A methionine on a short helix lay at the heart of the site chosen on the target, the phosphocarrier protein HPr from Mycoplasma. The binder set against it was a helical miniprotein of 92 residues.

Target sequence: MKSFSYVIKDKVGVHARPANKLVQALSNYKSKVVIKCGEKEANAKSIINLMSLGLQHNSQVEFIVEGEDEDKVVSELPEYLAKENF

Starting binder: GFEEAIKQIAKAKKENGGKGISLNGARNIVEFLYDEGAVDEDEDEEILVKALQEIYKRMPEKAKNPSVSEEENKKEFVRTFKEILEEVKANQ

Predicted starting complex, target first:
């Protein structure tokens, strides 16, 4: 199990479009990915679950990753998120 | 408007599992349903709240179906919401 922190950059927040892009990017990984924000959490591979979390610009979140490729996820995903301006 | 419905959805989800939906999360879902044509601008707020509370009760089991693509899960959510909305209206 691995994790990393991230601060949401998207000025509009994580609504349908950014949520769909993230879910599609995560489909390349076998690991389970959970986003935690305060007391709330969401399965990052579920568009509805992710939108329900209601992440806003400057929300601080933690990505919690568990699976065979968890090391690859934590090494690659933060750069992807920053590049896509999540 | 939708703002009071959004607040009641966030409250109800918290009561059903201790893991609430945020106000922004509820707003995202309502806006998504509006964009998909499942909710009209002039929808009765009380009806909307009842329908949203109901779909969150039903959808945890459906959302766990691994044989269904995420696009299909999204469509199923919208379809289920429309059915619930009609049920709530019929019981008014």

Every structure and every change in binding described here was predicted, and none was measured.

At the start, binder residues N28, I29 and F32, on helix 2, gathered around that methionine, M51. On helix 4, E70 lay against target V23, S46 and I47, and F77 against target I48. Each candidate carried substitutions in the binder and was compared with the reference, the best design up to that point.

## Candidate 1: S22→F/N28→V

With S22→F/N28→V, the design ranked far lower than the starting binder. Loop residue S22 had touched target K40 and hydrogen-bonded to the L53 backbone, while N28 had bonded to the backbone of target V14 and M51. Neither new side chain could form such bonds, and no reliable pose emerged. The pair alone could not show which substitution was responsible.

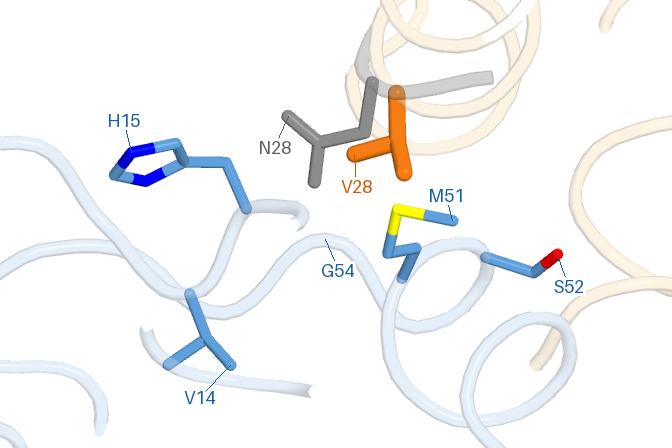
N28→V laid onto the earlier pose, with the old side chain in gray, the new one in orange, and target V14, H15, M51, S52 and G54 in blue. These views use one predicted model apiece and draw its polar contacts as dashes; the text goes by what most predictions agree on, which may be fewer bonds.

## Candidate 2: N73→Q

N73→Q was predicted to be advantageous and became the reference. On helix 4, N73 had made no lasting contact. Glutamine, one methylene longer, hydrogen-bonded to the backbone of target K45 and I47 and rested on I47, so the extra reach probably mattered. Nearby, the backbone of binder A63 and K64 gained bonds to target S46 and N43, although the salt bridge from binder K19 to target E41 was lost.

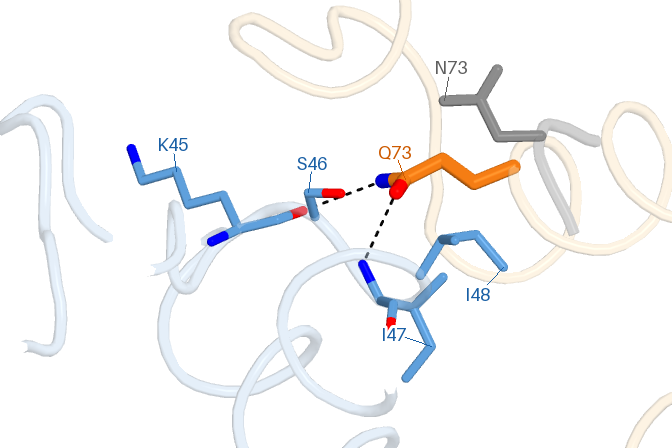
N73→Q beside target K45, S46, I47 and I48.

## Candidate 3: G25→Q

Predicted affinity fell sharply with G25→Q. G25, on helix 2, had only grazed target M51, S52 and G54, and the glutamine variant could not be placed with confidence. A glycine that makes little contact can still matter, and here it probably let the helix approach the target closely.

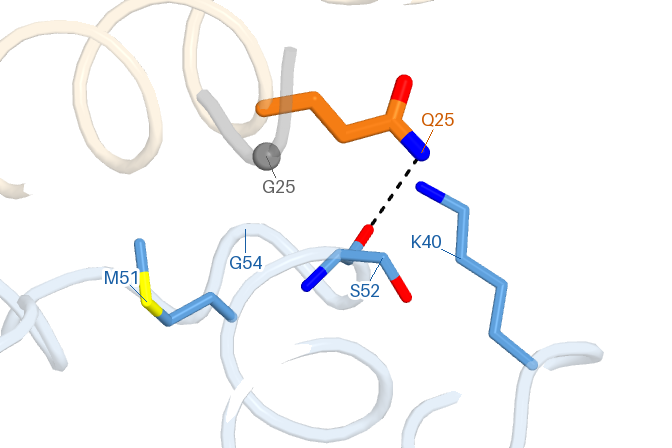
G25→Q with target K40, M51, S52 and G54.

## Candidate 4: E70→V

E70→V ranked higher and was carried forward alongside Q73. In the reference, E70 had lain against target V23, Q24 and I47 and hydrogen-bonded to Q24. Valine kept those neighbors without the bond, and the backbone bonds from binder A63 and K64 also disappeared. A compact hydrocarbon probably suited the nonpolar V23 and I47 better than a carboxylate, which is costly to draw out of water.

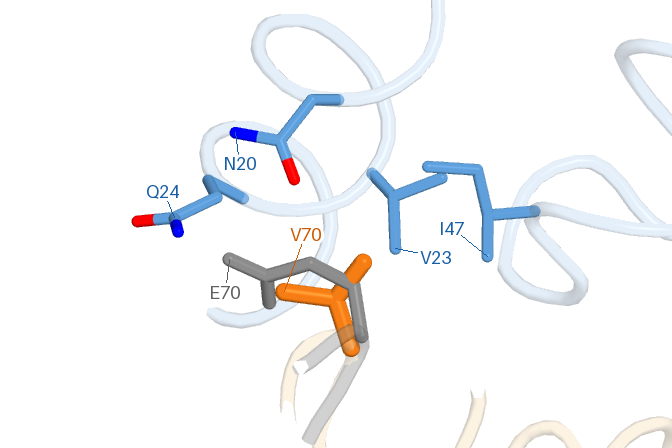
E70→V among target N20, V23, Q24 and I47.

## Candidate 5: G25→D

G25→D was predicted to be severely damaging. The glycine's glancing contact with target M51, S52 and G54 gave way to a complex with no dependable arrangement. Although shorter than glutamine, aspartate still added bulk, and also a charge, where there seemed to be little room.

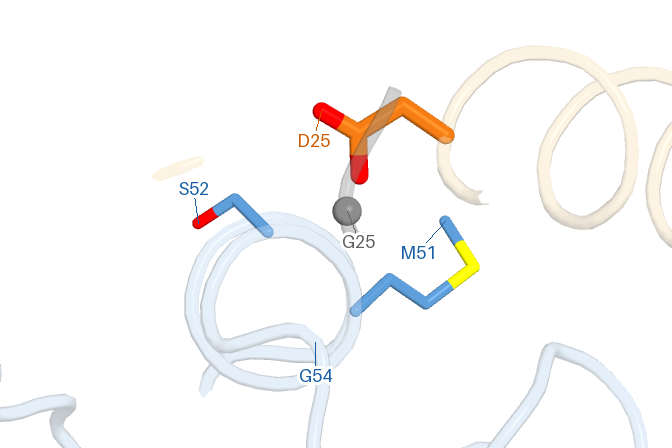
G25→D near target M51, S52 and G54.

## Candidate 6: Q73→F

The Q73→F candidate ranked far below the reference. Glutamine's amide had bonded to the backbone of target K45 and I47, whereas phenylalanine offered a rigid ring with no equivalent polar group. No trustworthy pose was found, so lost bonds and crowding both remained plausible causes.

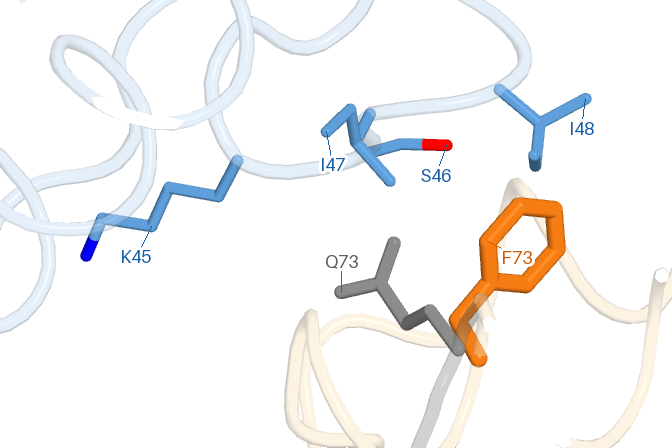
Q73→F laid onto the earlier pose, with target K45, S46, I47 and I48.

## Candidate 7: V70→L

V70→L lowered predicted affinity. Leucine met target V23, Q24 and I47 just as valine had, so the contacts did not explain the drop. The longer side chain may have fitted this patch less neatly, even though it was also hydrophobic.

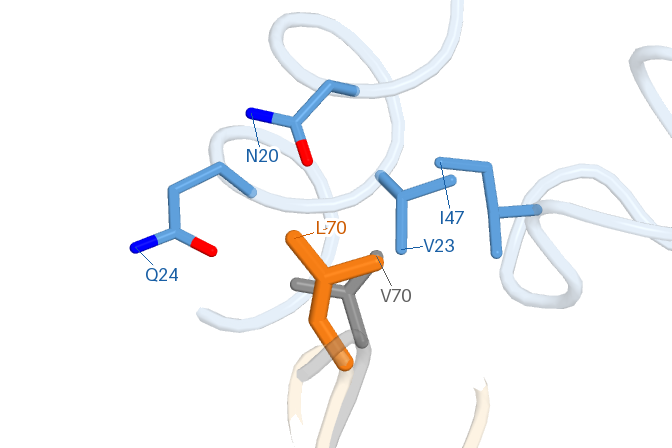
V70→L with target N20, V23, Q24 and I47.

## Candidate 8: N28→S/K74→M

Together, N28→S/K74→M were predicted to be damaging. The shorter serine gave up asparagine's backbone bonds and merely brushed target V14, H15 and M51. On helix 4, methionine preserved K74's contact with target I47 but lost its hydrogen bond to target N20. Either loss, or both, could have been responsible.

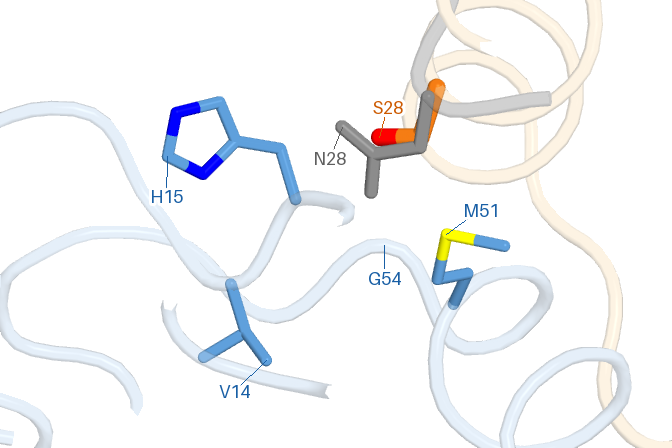
N28→S beside target V14, H15, M51 and G54.

## Candidate 9: V70→K

A large fall in predicted affinity followed V70→K. Valine had nestled against target V23, Q24 and I47, but the lysine variant had no convincing placement. A long, charged side chain was probably a poor match for this largely nonpolar patch.

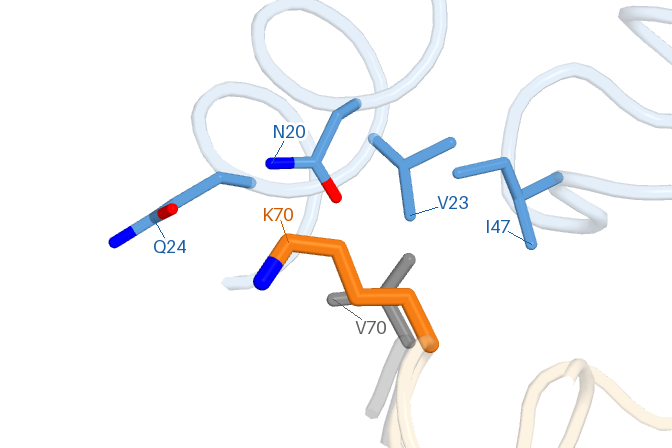
V70→K near target N20, V23, Q24 and I47.

## Candidate 10: P66→D/V70→I

P66→D/V70→I ranked lower. Loop residue P66 had leaned on target N43 and K45, and aspartate stayed against K45 while hydrogen-bonding to N43. Isoleucine retained valine's partners. Elsewhere, binder F32 reached target I48, while binder Y56 lost its bond to target S52. The decline could not be assigned to either substitution.

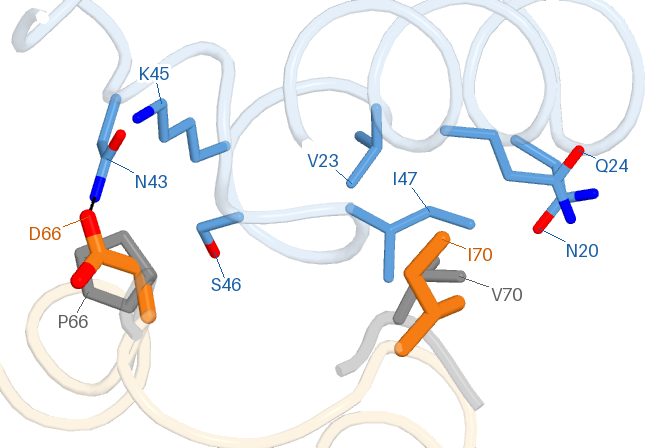
P66→D/V70→I with target N20, V23, Q24, N43, K45, S46 and I47.

## Candidate 11: N28→V

On its own, N28→V was predicted to be tolerated, ranking about level with the reference, which kept N28. Valine lost the bonds to the backbone of target V14 and M51 but still covered H15 and M51, and binder V70 picked up contact with target N20. Filling this space therefore seemed more important than the hydrogen bonds. The result also suggested that S22→F, alone or in combination, had caused the first candidate's fall, although the reference had changed since then.

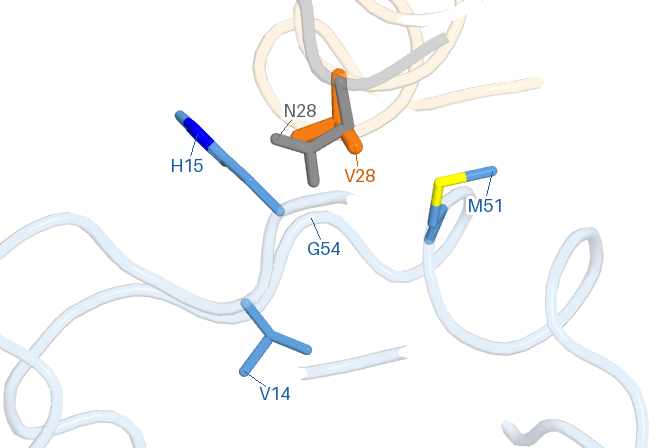
N28→V among target V14, H15, M51 and G54.

## Candidate 12: G25→N

G25→N ranked far lower. Asparagine pressed on target S52, which glycine had only skimmed, and neighboring binder N24 lost its hold on target G54 and Q56, including the hydrogen bond to Q56. Farther along helix 2, E31 met target H15 and D35 formed a salt bridge with target R17. This pattern suggested that the added side chain tilted the helix, lifting its start off the target.

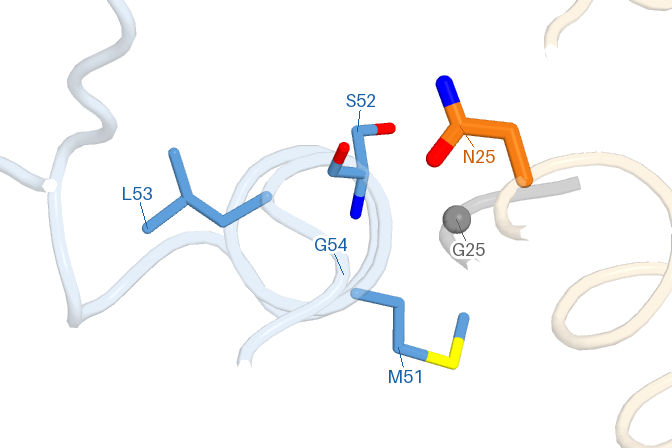
G25→N beside target M51, S52, L53 and G54.

## Candidate 13: I9→V/K64→R

Predicted affinity rose with I9→V/K64→R, and both substitutions entered the reference. Loop residue K64 had hardly reached target S46 and N49, whereas R64 lay against N49 and bonded through its own backbone to S46. Position 9, on helix 1, had no persistent target contact before or after. The visible change was thus in the loop, but neither substitution was tested alone.

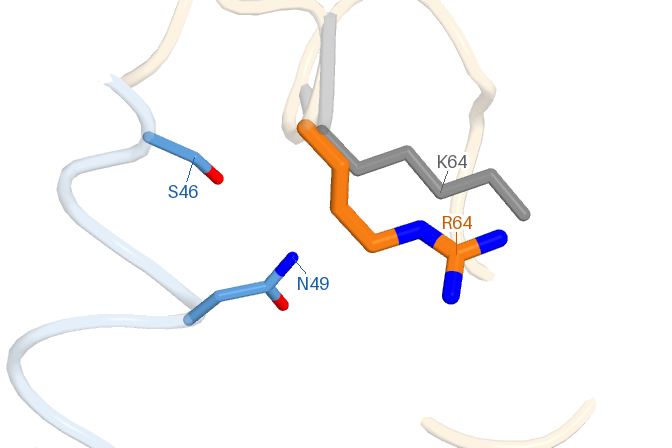
K64→R with target S46 and N49.

## Candidate 14: V70→Y

The prediction for V70→Y was that it would be highly damaging. Valine's fit against target V23, Q24 and I47 was replaced by an uncertain pose. The aromatic ring was probably too large for a spot where even leucine had ranked lower.

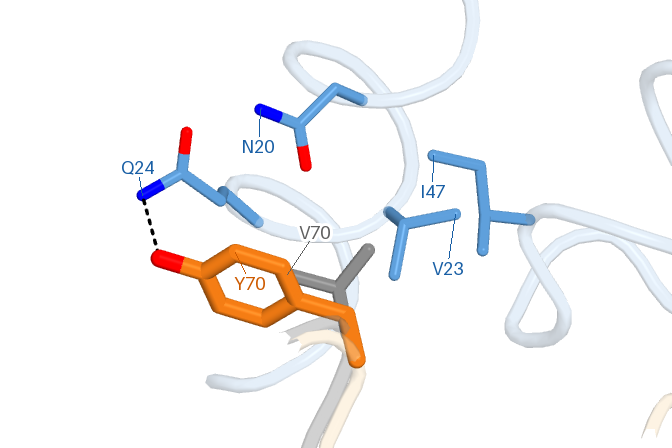
V70→Y near target N20, V23, Q24 and I47.

## Candidate 15: R64→E

R64→E left predicted affinity essentially unchanged, and R64 stayed in the reference. Glutamate kept the backbone bond to target S46 and the contact with N49, adding a hydrogen bond to the latter. Since reversing the charge made so little difference, its sign seemed unimportant beside these neutral partners.

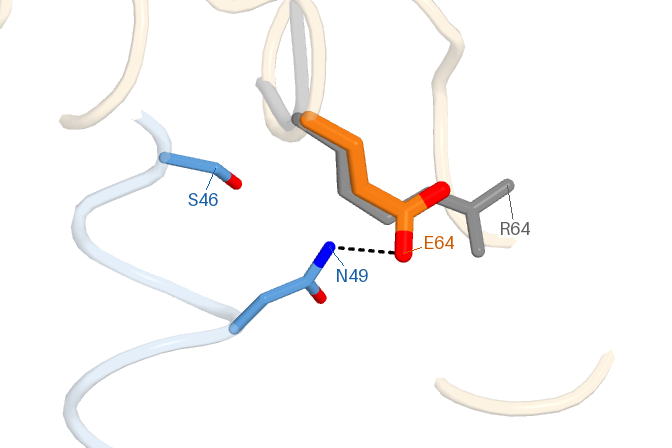
R64→E beside target S46 and N49.

## Candidate 16: Q73→R

With Q73→R, predicted affinity fell steeply. Glutamine had bonded to the backbone of target K45 and I47, but the arginine variant yielded no credible pose. Arginine can also donate hydrogen bonds, so its length or its charge, close to target K45, was the likelier problem.

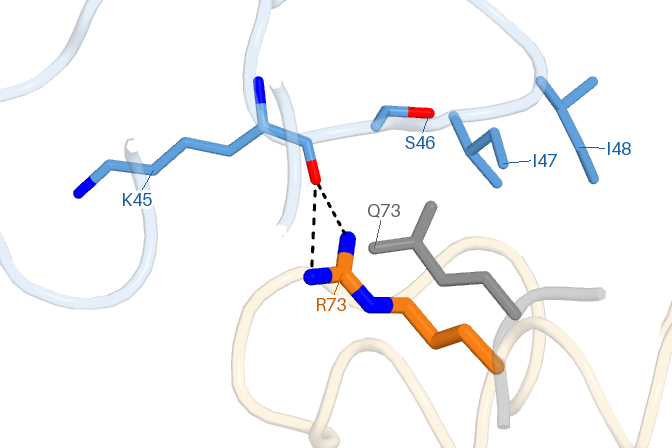
Q73→R with target K45, S46, I47 and I48.

## What the target favored

The best design was candidate 13, which carried I9→V/K64→R/E70→V/N73→Q. It ranked far higher than the starting binder, and its interface was predicted with confidence.

Final binder: GFEEAIKQVAKAKKENGGKGISLNGARNIVEFLYDEGAVDEDEDEEILVKALQEIYKRMPEKARNPSVSVEEQKKEFVRTFKEILEEVKANQ

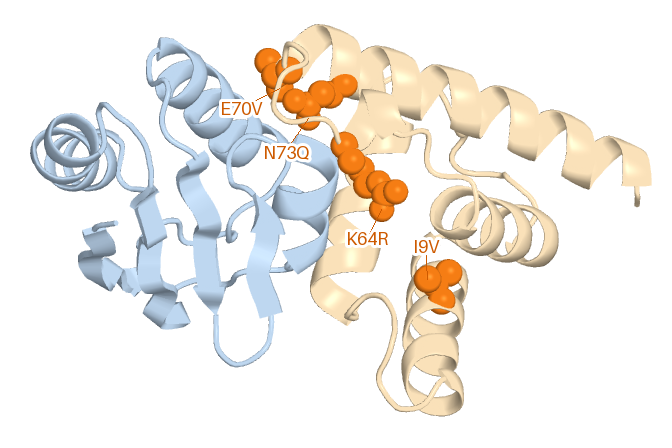
The whole final complex, with the target in pale blue, the binder in pale orange, and the side chains that differ from the start as orange spheres.

The predictions favored a binder that held neighboring patches of HPr with helices 2 and 4. Around target M51, binder I29 and F32 supplied nonpolar contact, and position 28 accepted asparagine or valine, either of which covered target H15 and M51. Hydrogen bonds from binder N24 to target Q56 and from binder Y56 to target S52 flanked this patch, although neither position was varied.

Around target I47 and I48, the predictions preferred a small hydrophobic valine at binder position 70 and, at 73, a glutamine able to reach the target backbone. Binder M59, K74 and F77 added support, and loop position 64 did about as well with glutamate as with arginine.

The substitutions to avoid, according to the predictions, were larger or charged residues at 70, a ring or an arginine at 73, and probably phenylalanine at 22. Position 25 was best left as glycine, since every side chain tried there ranked far lower.